Designing a minibinder for a SWIM-type domain-containing protein

The target is a SWIM-type domain-containing protein from Candidatus Bathyarchaeota archaeon.

Target sequence: MYVKLGGCTSRRKSFISKYYDVLAEFNVSRRVVNKALKYLIDRKITISNFNIEQGNVKTVKLLFPSETREDLTHTLVIGEYGVKCDCEASALRGYICSHIVAGLIILDMFFKSVGREFSIRSFPQLHKYIKEHGGNKS

Starting binder, the initial baseline: MKKKLSPKEIIKLYIEIMRKKENLTFQEFLDIIYDLWEALRENGYSEEDVEKGLLEIKEESEGDKWKVETINVMLAFLDLYEEYFEERNQ

Backbone model:
């Protein structure tokens, strides 16, 4: 029980806590998850391609505004071949950036909306990314 | 004029908008949820009132898999809005 609240029995913290918990297994900080959630709640994510066939992620392309350049966007692609993000944290350092986290959350929400099983923890493209780019080392 | 739509009634209207759309894309699905939140916020409903409405519809919709999971996504959005509302109070 982590909330200081007056009599509310809501389970809302469990939804957010699940993302914190699962991403912590990949050494992704709460700050990075919060940035991903902020993109979502602020309606800052543009879905430019969304091709999922029979539960298989073929191509998902998401656009995010740059934090440092007001007319620049960052592109995330999650596809059959893996994950690619052009931001500095991902492209230069191989980290699981807030854009990748946001993409994983969008996939989780999509599969929930169509009643299919999806697990960030076992998502093959994420594990491939970590193997190829390093991820967030302990 | 005097009769204000309840959270449950508003949520049902937006679910029907989704269901009537031919070839609803996921971007459109999200946009409708965003529009739903704006409508609920403009009517001044509390988080508790909205949650109650969502849970009531979910219970009534047993056996309608799509509708139940759509409600689950809406509940997830409610969690996000509560978190950010608390931040803005700082």
């Amino acid at each position: 029980m982590y909330v200081k609240l007056g009599g509310c029995t809501s389970r809302r913290k469990s939804f957010i806590s699940k993302y914190y918990d699962v991403l912590a297994e990949f050494n992704v900080s709460r700050r990075v998850v919060n940035k991903a959630l902020k993109y979502l709640i602020d309606r800052k994510i543009t879905i430019s391609n969304f091709n999922i066939e029979q539960g298989n992620v073929k191509t998902v392309k998401l656009l995010f505004p740059s934090e440092t350049r007001e007319d620049l966007t960052h592109t995330l692609v999650i596809g059959e071949y893996g994950v690619k993000c052009d931001c500095e944290a991902s492209a230069l350092r191989g980290y699981i950036c807030s854009h990748i986290v946001a993409g994983l959350i969008i996939l989780d929400m999509f599969f929930k909306s169509v009643g299919r099983e999806f697990s960030i923890r076992s998502f093959p493209q994420l594990h491939k990314y970590i193997k190829e780019h390093g991820g967030n080392k302990s | 004029m005097k009769k204000k739509l309840s959270p449950k009634e508003i949520i049902k209207l937006y679910i029907e908008i989704m269901r009537k759309k031919e070839n609803l894309t996921f971007q459109e699905f999200l946009d409708i949820i965003y529009d739903l939140w704006e409508a609920l916020r403009e009517n001044g409903y509390s988080e508790e009132d909205v949650e109650k409405g969502l849970l009531e519809i979910k219970e009534e919709s047993e056996g309608d898999k799509w509708k139940v999971e759509t409600i689950n996504v809406m509940l997830a959005f409610l969690d996000l809005y509560e978190e950010y509302f608390e931040e803005r109070n700082q």

Every structure and binding effect described here is computed, not measured.

1. Q: How does the binder fare with Tyr34Glu in helix 2 and Glu82Asp in helix 4? A: The mutant is predicted to bind far worse and is dropped. In the baseline, Tyr34 hydrogen-bonds to the backbone of target Leu40 and lies against target Arg43, while Glu82 forms a salt bridge with target Arg12. The mutant has no reliable pose. A charged glutamate may suit the partly nonpolar surface at position 34 poorly, though the two substitutions cannot be separated.

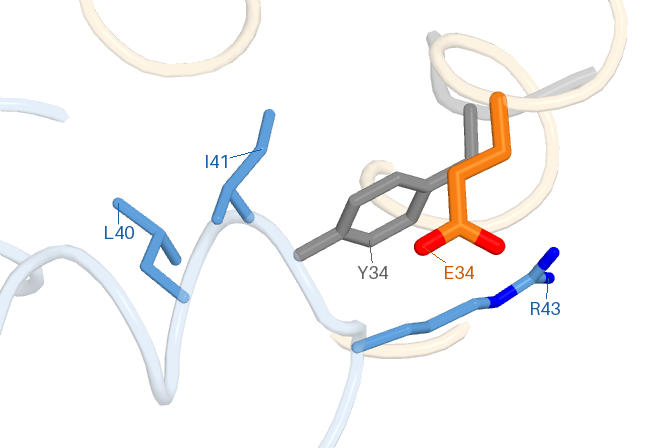
Tyr34Glu beside target Leu40, Ile41 and Arg43, with the old side chain gray, the new one orange and target residues blue. The close-ups each come from a single predicted structure, whose polar contacts are dashed; the description keeps to bonds found in a majority of the models.

2. Q: What follows from Gln27Tyr in helix 2 with Glu69Leu in helix 4? A: Predicted binding is much worse, so the baseline stands. Gln27 rests on Ile47 in a target strand and hydrogen-bonds to its backbone, and Glu69 lies against target Lys112. The mutant cannot be placed with confidence. A bulky tyrosine may be unable to copy the way glutamine's amide meets the backbone.

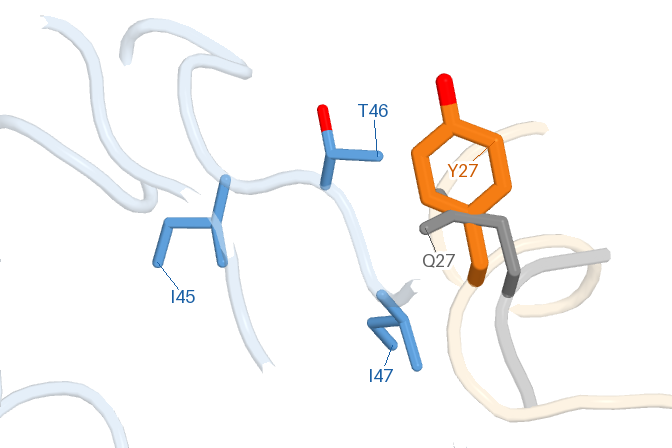
Gln27Tyr near target Ile45, Thr46 and Ile47.

3. Q: What do Phe29Lys in helix 2 and Glu47Lys in helix 3 do? A: This mutant is predicted to bind better and becomes the baseline. Position 29 gives up its contact with target Ser113, and position 47 goes from grazing target Arg12 to lying along target Arg11. As the binder shifts, its Phe26 trades target Met109 for Ile47, its Asp31 gains a backbone hydrogen bond with target Arg43, and its Ala76 meets target Lys112. Binder Glu51 loses its salt bridge to target Arg12. Lysine is no obvious partner for arginine, so the gain may come from the repositioning.

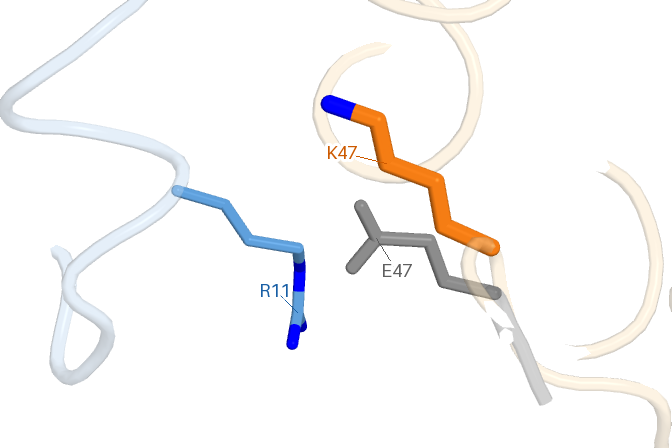
Glu47Lys next to target Arg11.

4. Q: What happens with Glu82His and Tyr84Leu, both in helix 4? A: The mutant is predicted to bind far worse and is set aside. His82 gives up glutamate's salt bridge with target Arg11. Leu84 keeps tyrosine's contact with target Ile41 and adds Ile16 and Leu37, but the binder moves and its Asp79 and Ala76 leave target Lys112. The new nonpolar contacts apparently do not pay for the rearrangement.

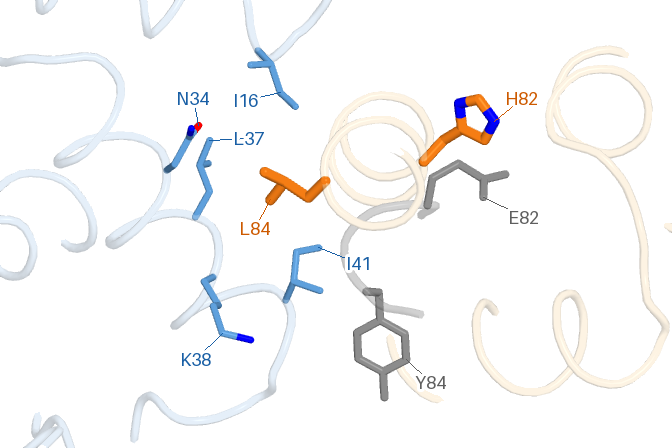
Tyr84Leu and Glu82His, shown with target Ile16, Asn34, Leu37, Lys38 and Ile41.

5. Q: How do Lys47Ala and Glu48Asp in helix 3 combine with Phe77Tyr in helix 4? A: Together they are predicted to bind much worse, and none is kept. Ala47 no longer reaches target Arg11, and position 48 merely brushes target Thr9 instead of Arg11. Phe77 sits against target Met109, whereas Tyr77 only grazes target Ile41. In the shifted pose, binder Asp31 and Tyr34 lose their hydrogen bonds to the target, so the cost may lie in the overall placement.

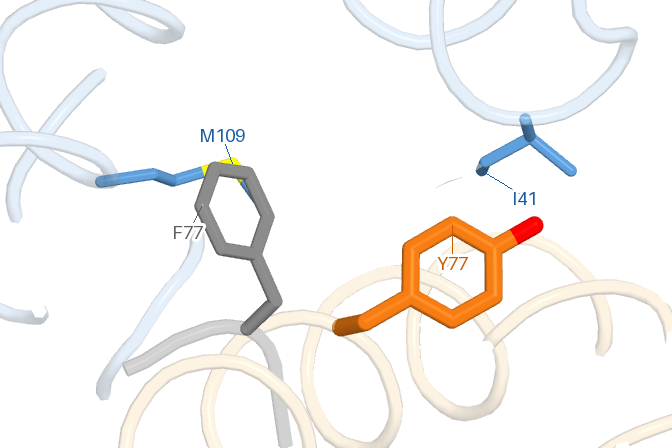
Phe77Tyr with target Ile41 and Met109.

6. Q: What is the effect of Phe26Leu in helix 2 with Asp79Gln and Leu80Trp in helix 4? A: Binding is predicted to be far worse, and the baseline is unchanged. Phe26 nestles against target Ile47, Phe50 and Phe110. Asp79 touches target Phe15 and pairs with Lys112, and Leu80 lies on target Phe15 and Met109. No dependable pose remains. Shrinking one hydrophobic side chain, enlarging another and removing a charge could each contribute.

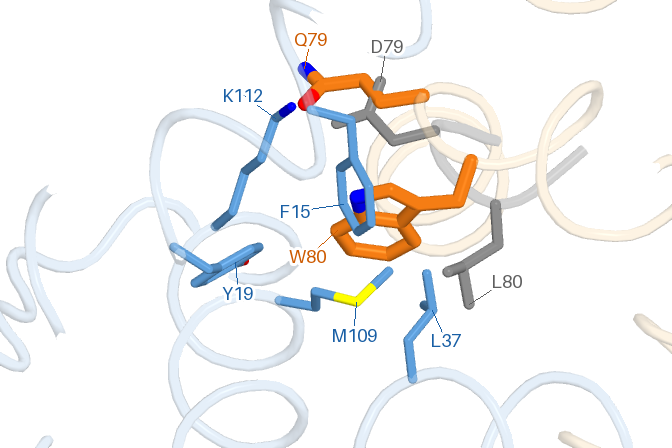
Leu80Trp and Asp79Gln near target Phe15, Leu37, Met109 and Lys112.

7. Q: What about Glu38Tyr in helix 2 with Asn89Asp at the end of helix 4? A: The mutant is predicted to bind worse and is not retained. Glu38 only skims target Arg43, Tyr38 holds no lasting contact, and position 89 has none either way. The contacts explain little, although an acid near Arg43 may offer some attraction.

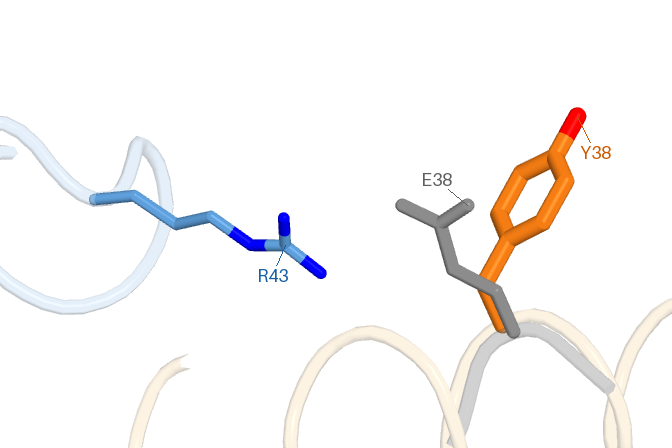
Glu38Tyr near target Arg43.

8. Q: How does helix 2 respond to Tyr34Ile with Asp35Glu? A: The pair is predicted to bind far worse and is discarded. Isoleucine cannot make Tyr34's hydrogen bond to the backbone of target Leu40. Glutamate keeps the charge that Asp35 uses to pair with target Arg43, but holds it one carbon farther out. That reach may matter, though without a trustworthy pose the cause stays open.

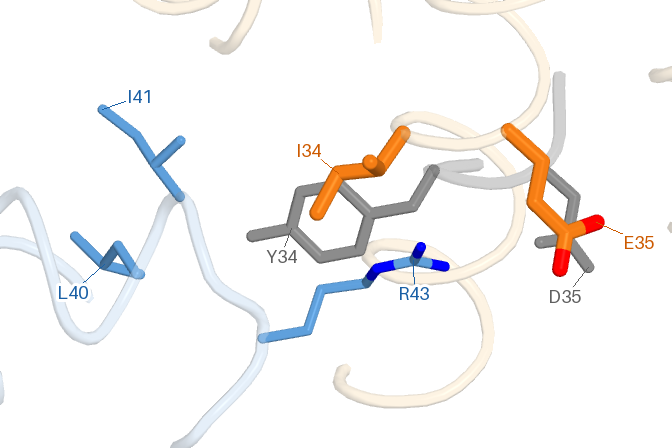
Tyr34Ile and Asp35Glu beside target Leu40, Ile41 and Arg43.

9. Q: What comes of Phe26Glu and Gln27Val, neighbors in helix 2? A: The prediction is for much worse binding, so the baseline holds. Glutamate replaces a ring that lies against target Ile47, Phe50 and Phe110, and valine lacks the amide that bonds to the backbone of target Ile47. No convincing pose emerges. A charge on this greasy patch and a lost hydrogen bond are both plausible penalties.

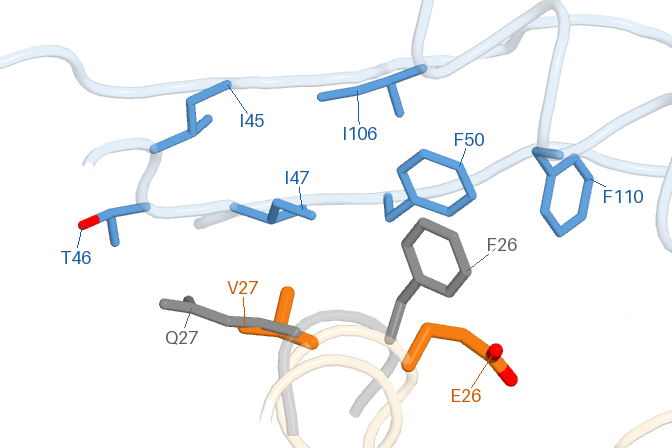
Phe26Glu and Gln27Val with target Ile47, Phe50, Ile106 and Phe110.

10. Q: What results from Phe77Gln, Asp79Phe and Glu83Gln along helix 4? A: This mutant is predicted to bind far worse and is dropped. Gln77 keeps only a faint touch on target Met109. Phe79 adds target Tyr19 and Met109 to its Phe15 contact but cannot form a salt bridge with Lys112. Gln83 exchanges a salt bridge with target Arg12 for contact with Ile41. The binder shifts, and its Leu80 leaves target Phe15. The added ring seemingly cannot offset the lost charges and packing.

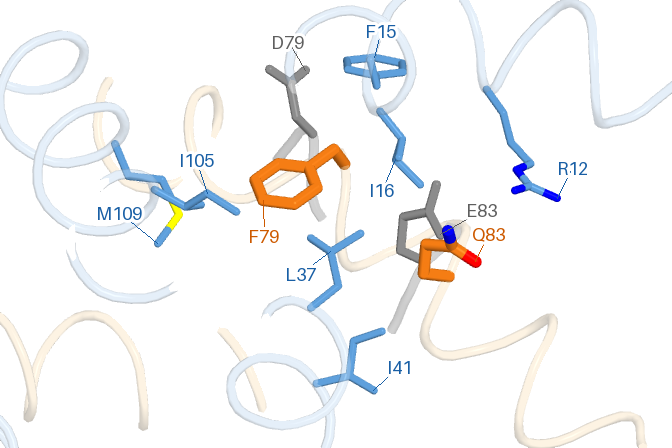
Asp79Phe and Glu83Gln near target Arg12, Phe15, Ile41 and Met109.

11. Q: How does the binder take Asp31Arg in helix 2 with Val73Tyr and Tyr84Trp in helix 4? A: It is predicted to bind much worse, and the baseline stays. Asp31 has a backbone hydrogen bond with target Arg43, Val73 touches target Ser113, and Tyr84 rests on target Ile41. The mutant's placement is uncertain. Arginine may repel Arg43, and the larger side chains may crowd the interface.

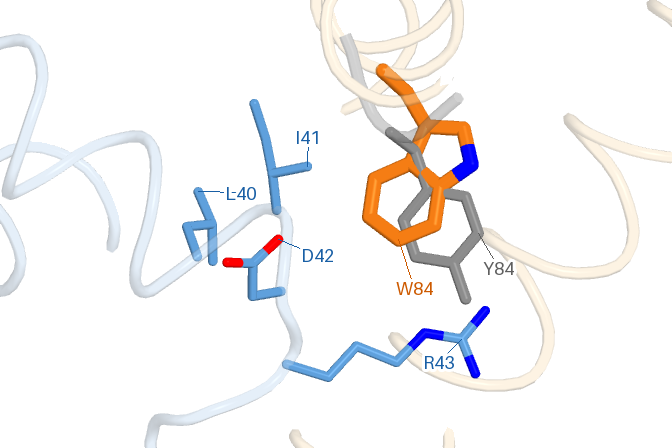
Tyr84Trp with target Leu40, Ile41, Asp42 and Arg43.

12. Q: What if helix 4 exchanges its rings, with Phe77Tyr and Tyr84Phe? A: Far worse binding is predicted, and neither is kept. Position 77 still meets target Met109, but position 84 moves from target Ile41 to Ile16, Asn34, Leu37 and Lys38. The binder's Tyr34 loses its hydrogen bond and its Asp79 loses its salt bridge. As in mutant 4, a more hydrophobic residue 84 accompanies a shift toward target Ile16 and Leu37, which may be a less favorable arrangement.

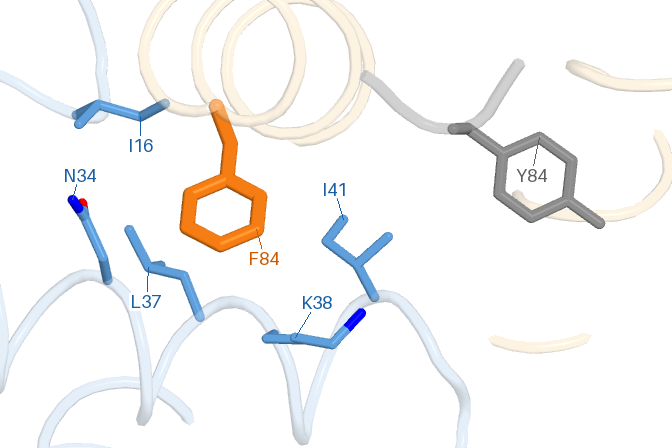
Tyr84Phe among target Ile16, Asn34, Leu37, Lys38 and Ile41.

13. Q: Where do Glu38Gln in helix 2 and Glu82Leu in helix 4 lead? A: The mutant is predicted to bind worse and is set aside. Position 38 loses its light contact with target Arg43, and position 82 its salt bridge with target Arg11. The binder shifts, pulling Asp79 and Ala76 off target Lys112 and Leu80 off target Phe15. Removing acids opposite a basic surface may weaken attraction when little replaces them.

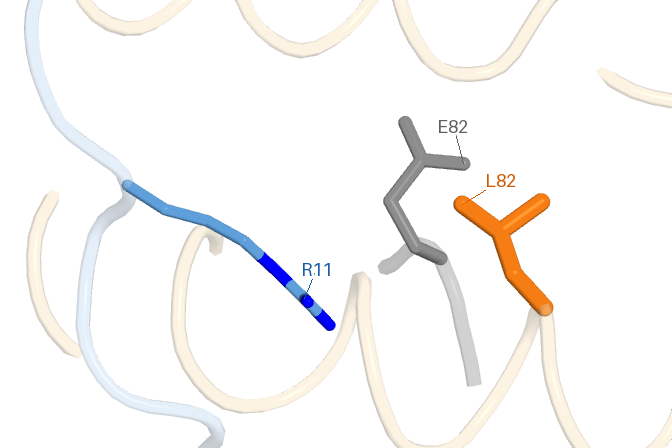
Glu82Leu near target Arg11.

14. Q: What is the result of Tyr34Ile in helix 2 with Glu82Asp and Glu86Lys in helix 4? A: The mutant is predicted to bind far better and becomes the baseline. Ile34 gives up the hydrogen bond to target Leu40 but lies against both Ile41 and Arg43. Positions 82 and 86 release their salt bridges with target Arg11 and Arg12. The binder resettles, losing Asp79's salt bridge with target Lys112. Its Phe26 leaves target Ile47 and gains Ile106 and Met109, and its Gln27 adds a hydrogen bond to the backbone of target Ile45. Releasing the arginines may allow a snugger hydrophobic fit. No substitution earns the credit alone, since Ile34 and Asp82 also occur in mutants 8 and 1, respectively.

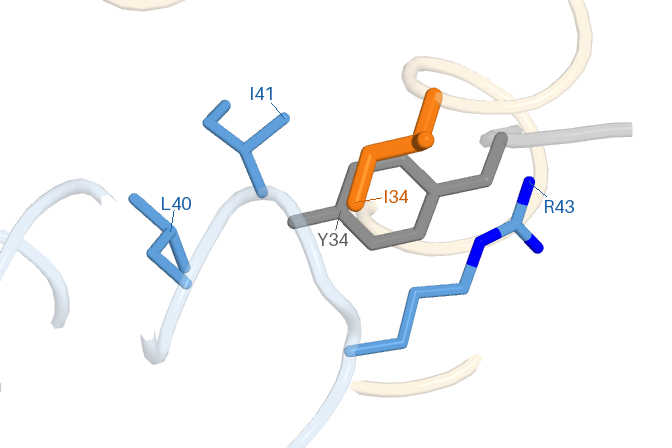
Tyr34Ile beside target Leu40, Ile41 and Arg43.

15. Q: What do Glu48Asp in helix 3 and Phe77Tyr in helix 4 do to this baseline? A: Predicted binding is about the same, so they are not adopted. Position 48 has no lasting contact either way. Phe77 touches target Leu40, Ile41 and Met109, while Tyr77 keeps only Met109, and binder Phe26 loses target Ile106. The extra hydroxyl seems tolerable here, suggesting that mutants 5 and 12 reflect their other substitutions or the earlier pose.

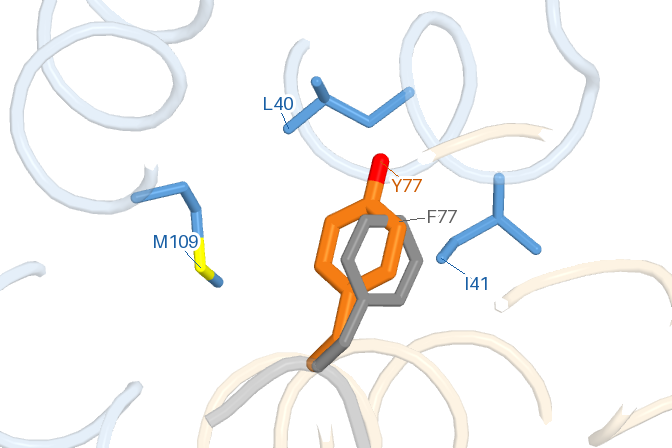
Phe77Tyr with target Leu40, Ile41 and Met109.

16. Q: How about Glu51Phe in helix 3 with Glu83Val and Tyr84Leu in helix 4? A: The mutant is predicted to bind much worse and is discarded. Phe51 loses a salt bridge with target Arg12. Val83 still touches target Ile16 and Leu37 and adds Ile41, but forfeits Glu83's hydrogen bond to target Tyr20 and salt bridge with Arg30. Leu84 keeps target Ile41 while losing Tyr84's contact with Lys38 and hydrogen bond to Asp42. The binder shifts, probably because nonpolar side chains cannot replace these polar anchors.

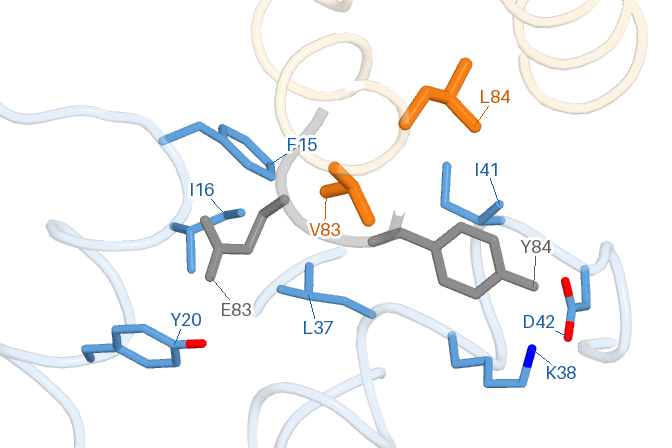
Glu83Val and Tyr84Leu near target Ile16, Tyr20, Leu37, Lys38, Ile41 and Asp42.

17. Q: What happens with Leu30Ile in helix 2 and Glu48Asn in helix 3? A: The mutant is predicted to bind about as well as the baseline, which stays. Leu30 brushes target Leu40 and Ile106, Ile30 brushes only Leu40, and position 48 remains without a steady partner. Mild changes at such marginal contacts probably matter little.

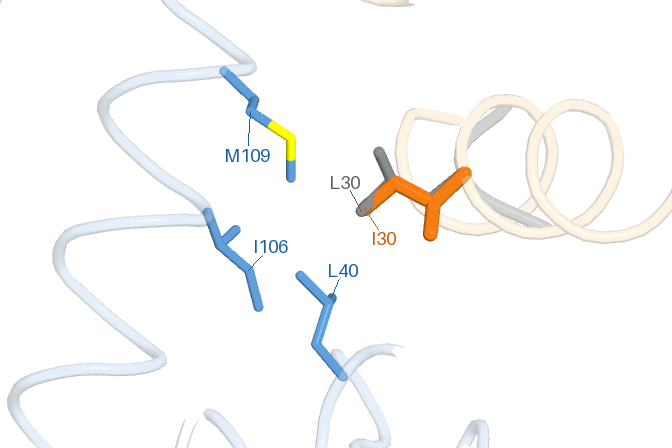
Leu30Ile near target Leu40, Ile106 and Met109.

18. Q: What follows from Lys47Ala in helix 3 with Glu69Asn and Ala76Asp in helix 4? A: Predicted binding hardly changes, and the baseline is retained. Ala47 removes a positive charge close to target Arg12. Asn69 keeps target Ser113 but loses Val114 and Gly115. Asp76 stays on target Phe15, leaves Met109 and gains a salt bridge with Lys112. Better charge pairing may roughly cancel the reduced packing.

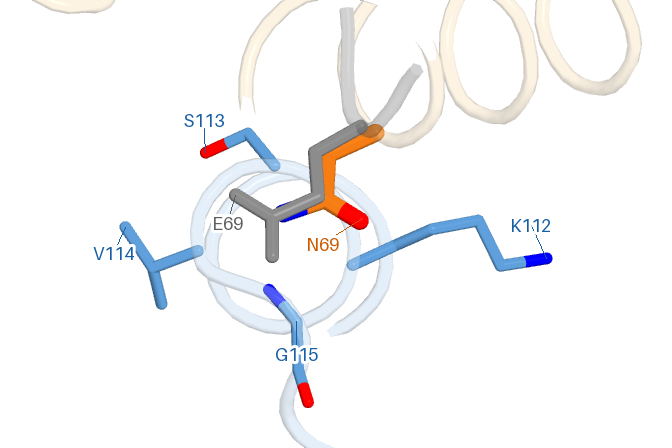
Glu69Asn with target Lys112, Ser113, Val114 and Gly115.

The best design overall is mutant 14, which carries Phe29Lys, Tyr34Ile, Glu47Lys, Glu82Asp and Glu86Lys. It is predicted to bind far better than the starting binder, with a confidently modelled interface.

Final binder: MKKKLSPKEIIKLYIEIMRKKENLTFQEKLDIIIDLWEALRENGYSKEDVEKGLLEIKEESEGDKWKVETINVMLAFLDLYDEYFKERNQ

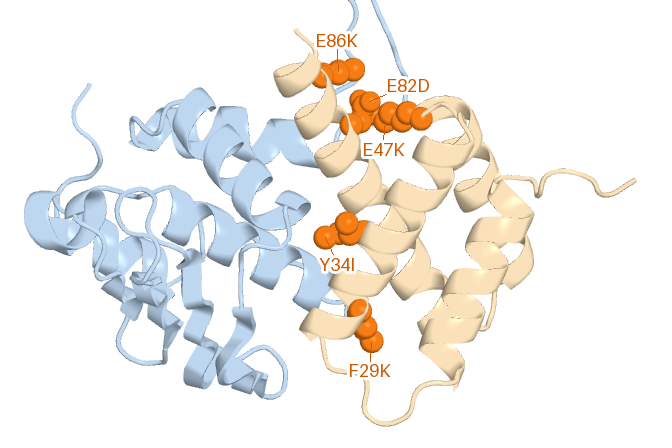
The final complex, with the target pale blue, the binder pale orange and side chains that differ from the start as orange spheres.

The predictions favor a hydrophobic center built from binder helices 2 and 4. Phe26 covers target Phe50, Ile106, Met109 and Phe110, and Ile34 meets target Ile41. Phe77 and Leu80 together cover target Phe15, Ile16, Leu37, Leu40, Ile41 and Met109.

Around this center they favor well-placed polar groups. The binder's Gln27 amide bonds to the backbone of target Ile45 and Ile47, and its Tyr84 combines packing on target Ile41 with a hydrogen bond to Asp42. Binder acids answer the target's arginines: Asp35 and Glu38 pair with Arg43, Glu51 and Asp79 with Arg12, and Glu83 and Glu87 with Arg30. Not every salt bridge needs preserving, as positions 82 and 86 show. Binder positions 30, 47, 48, 69 and 76 tolerate the modest changes tried on the best design.

Because every mutant combines substitutions, the cautions are inferences. The predictions argue against putting a charge at binder position 26 or 34, replacing Gln27 or Tyr84, lengthening Asp35, adding bulk at 73 or 80, and removing the acids at 38, 79 or 83.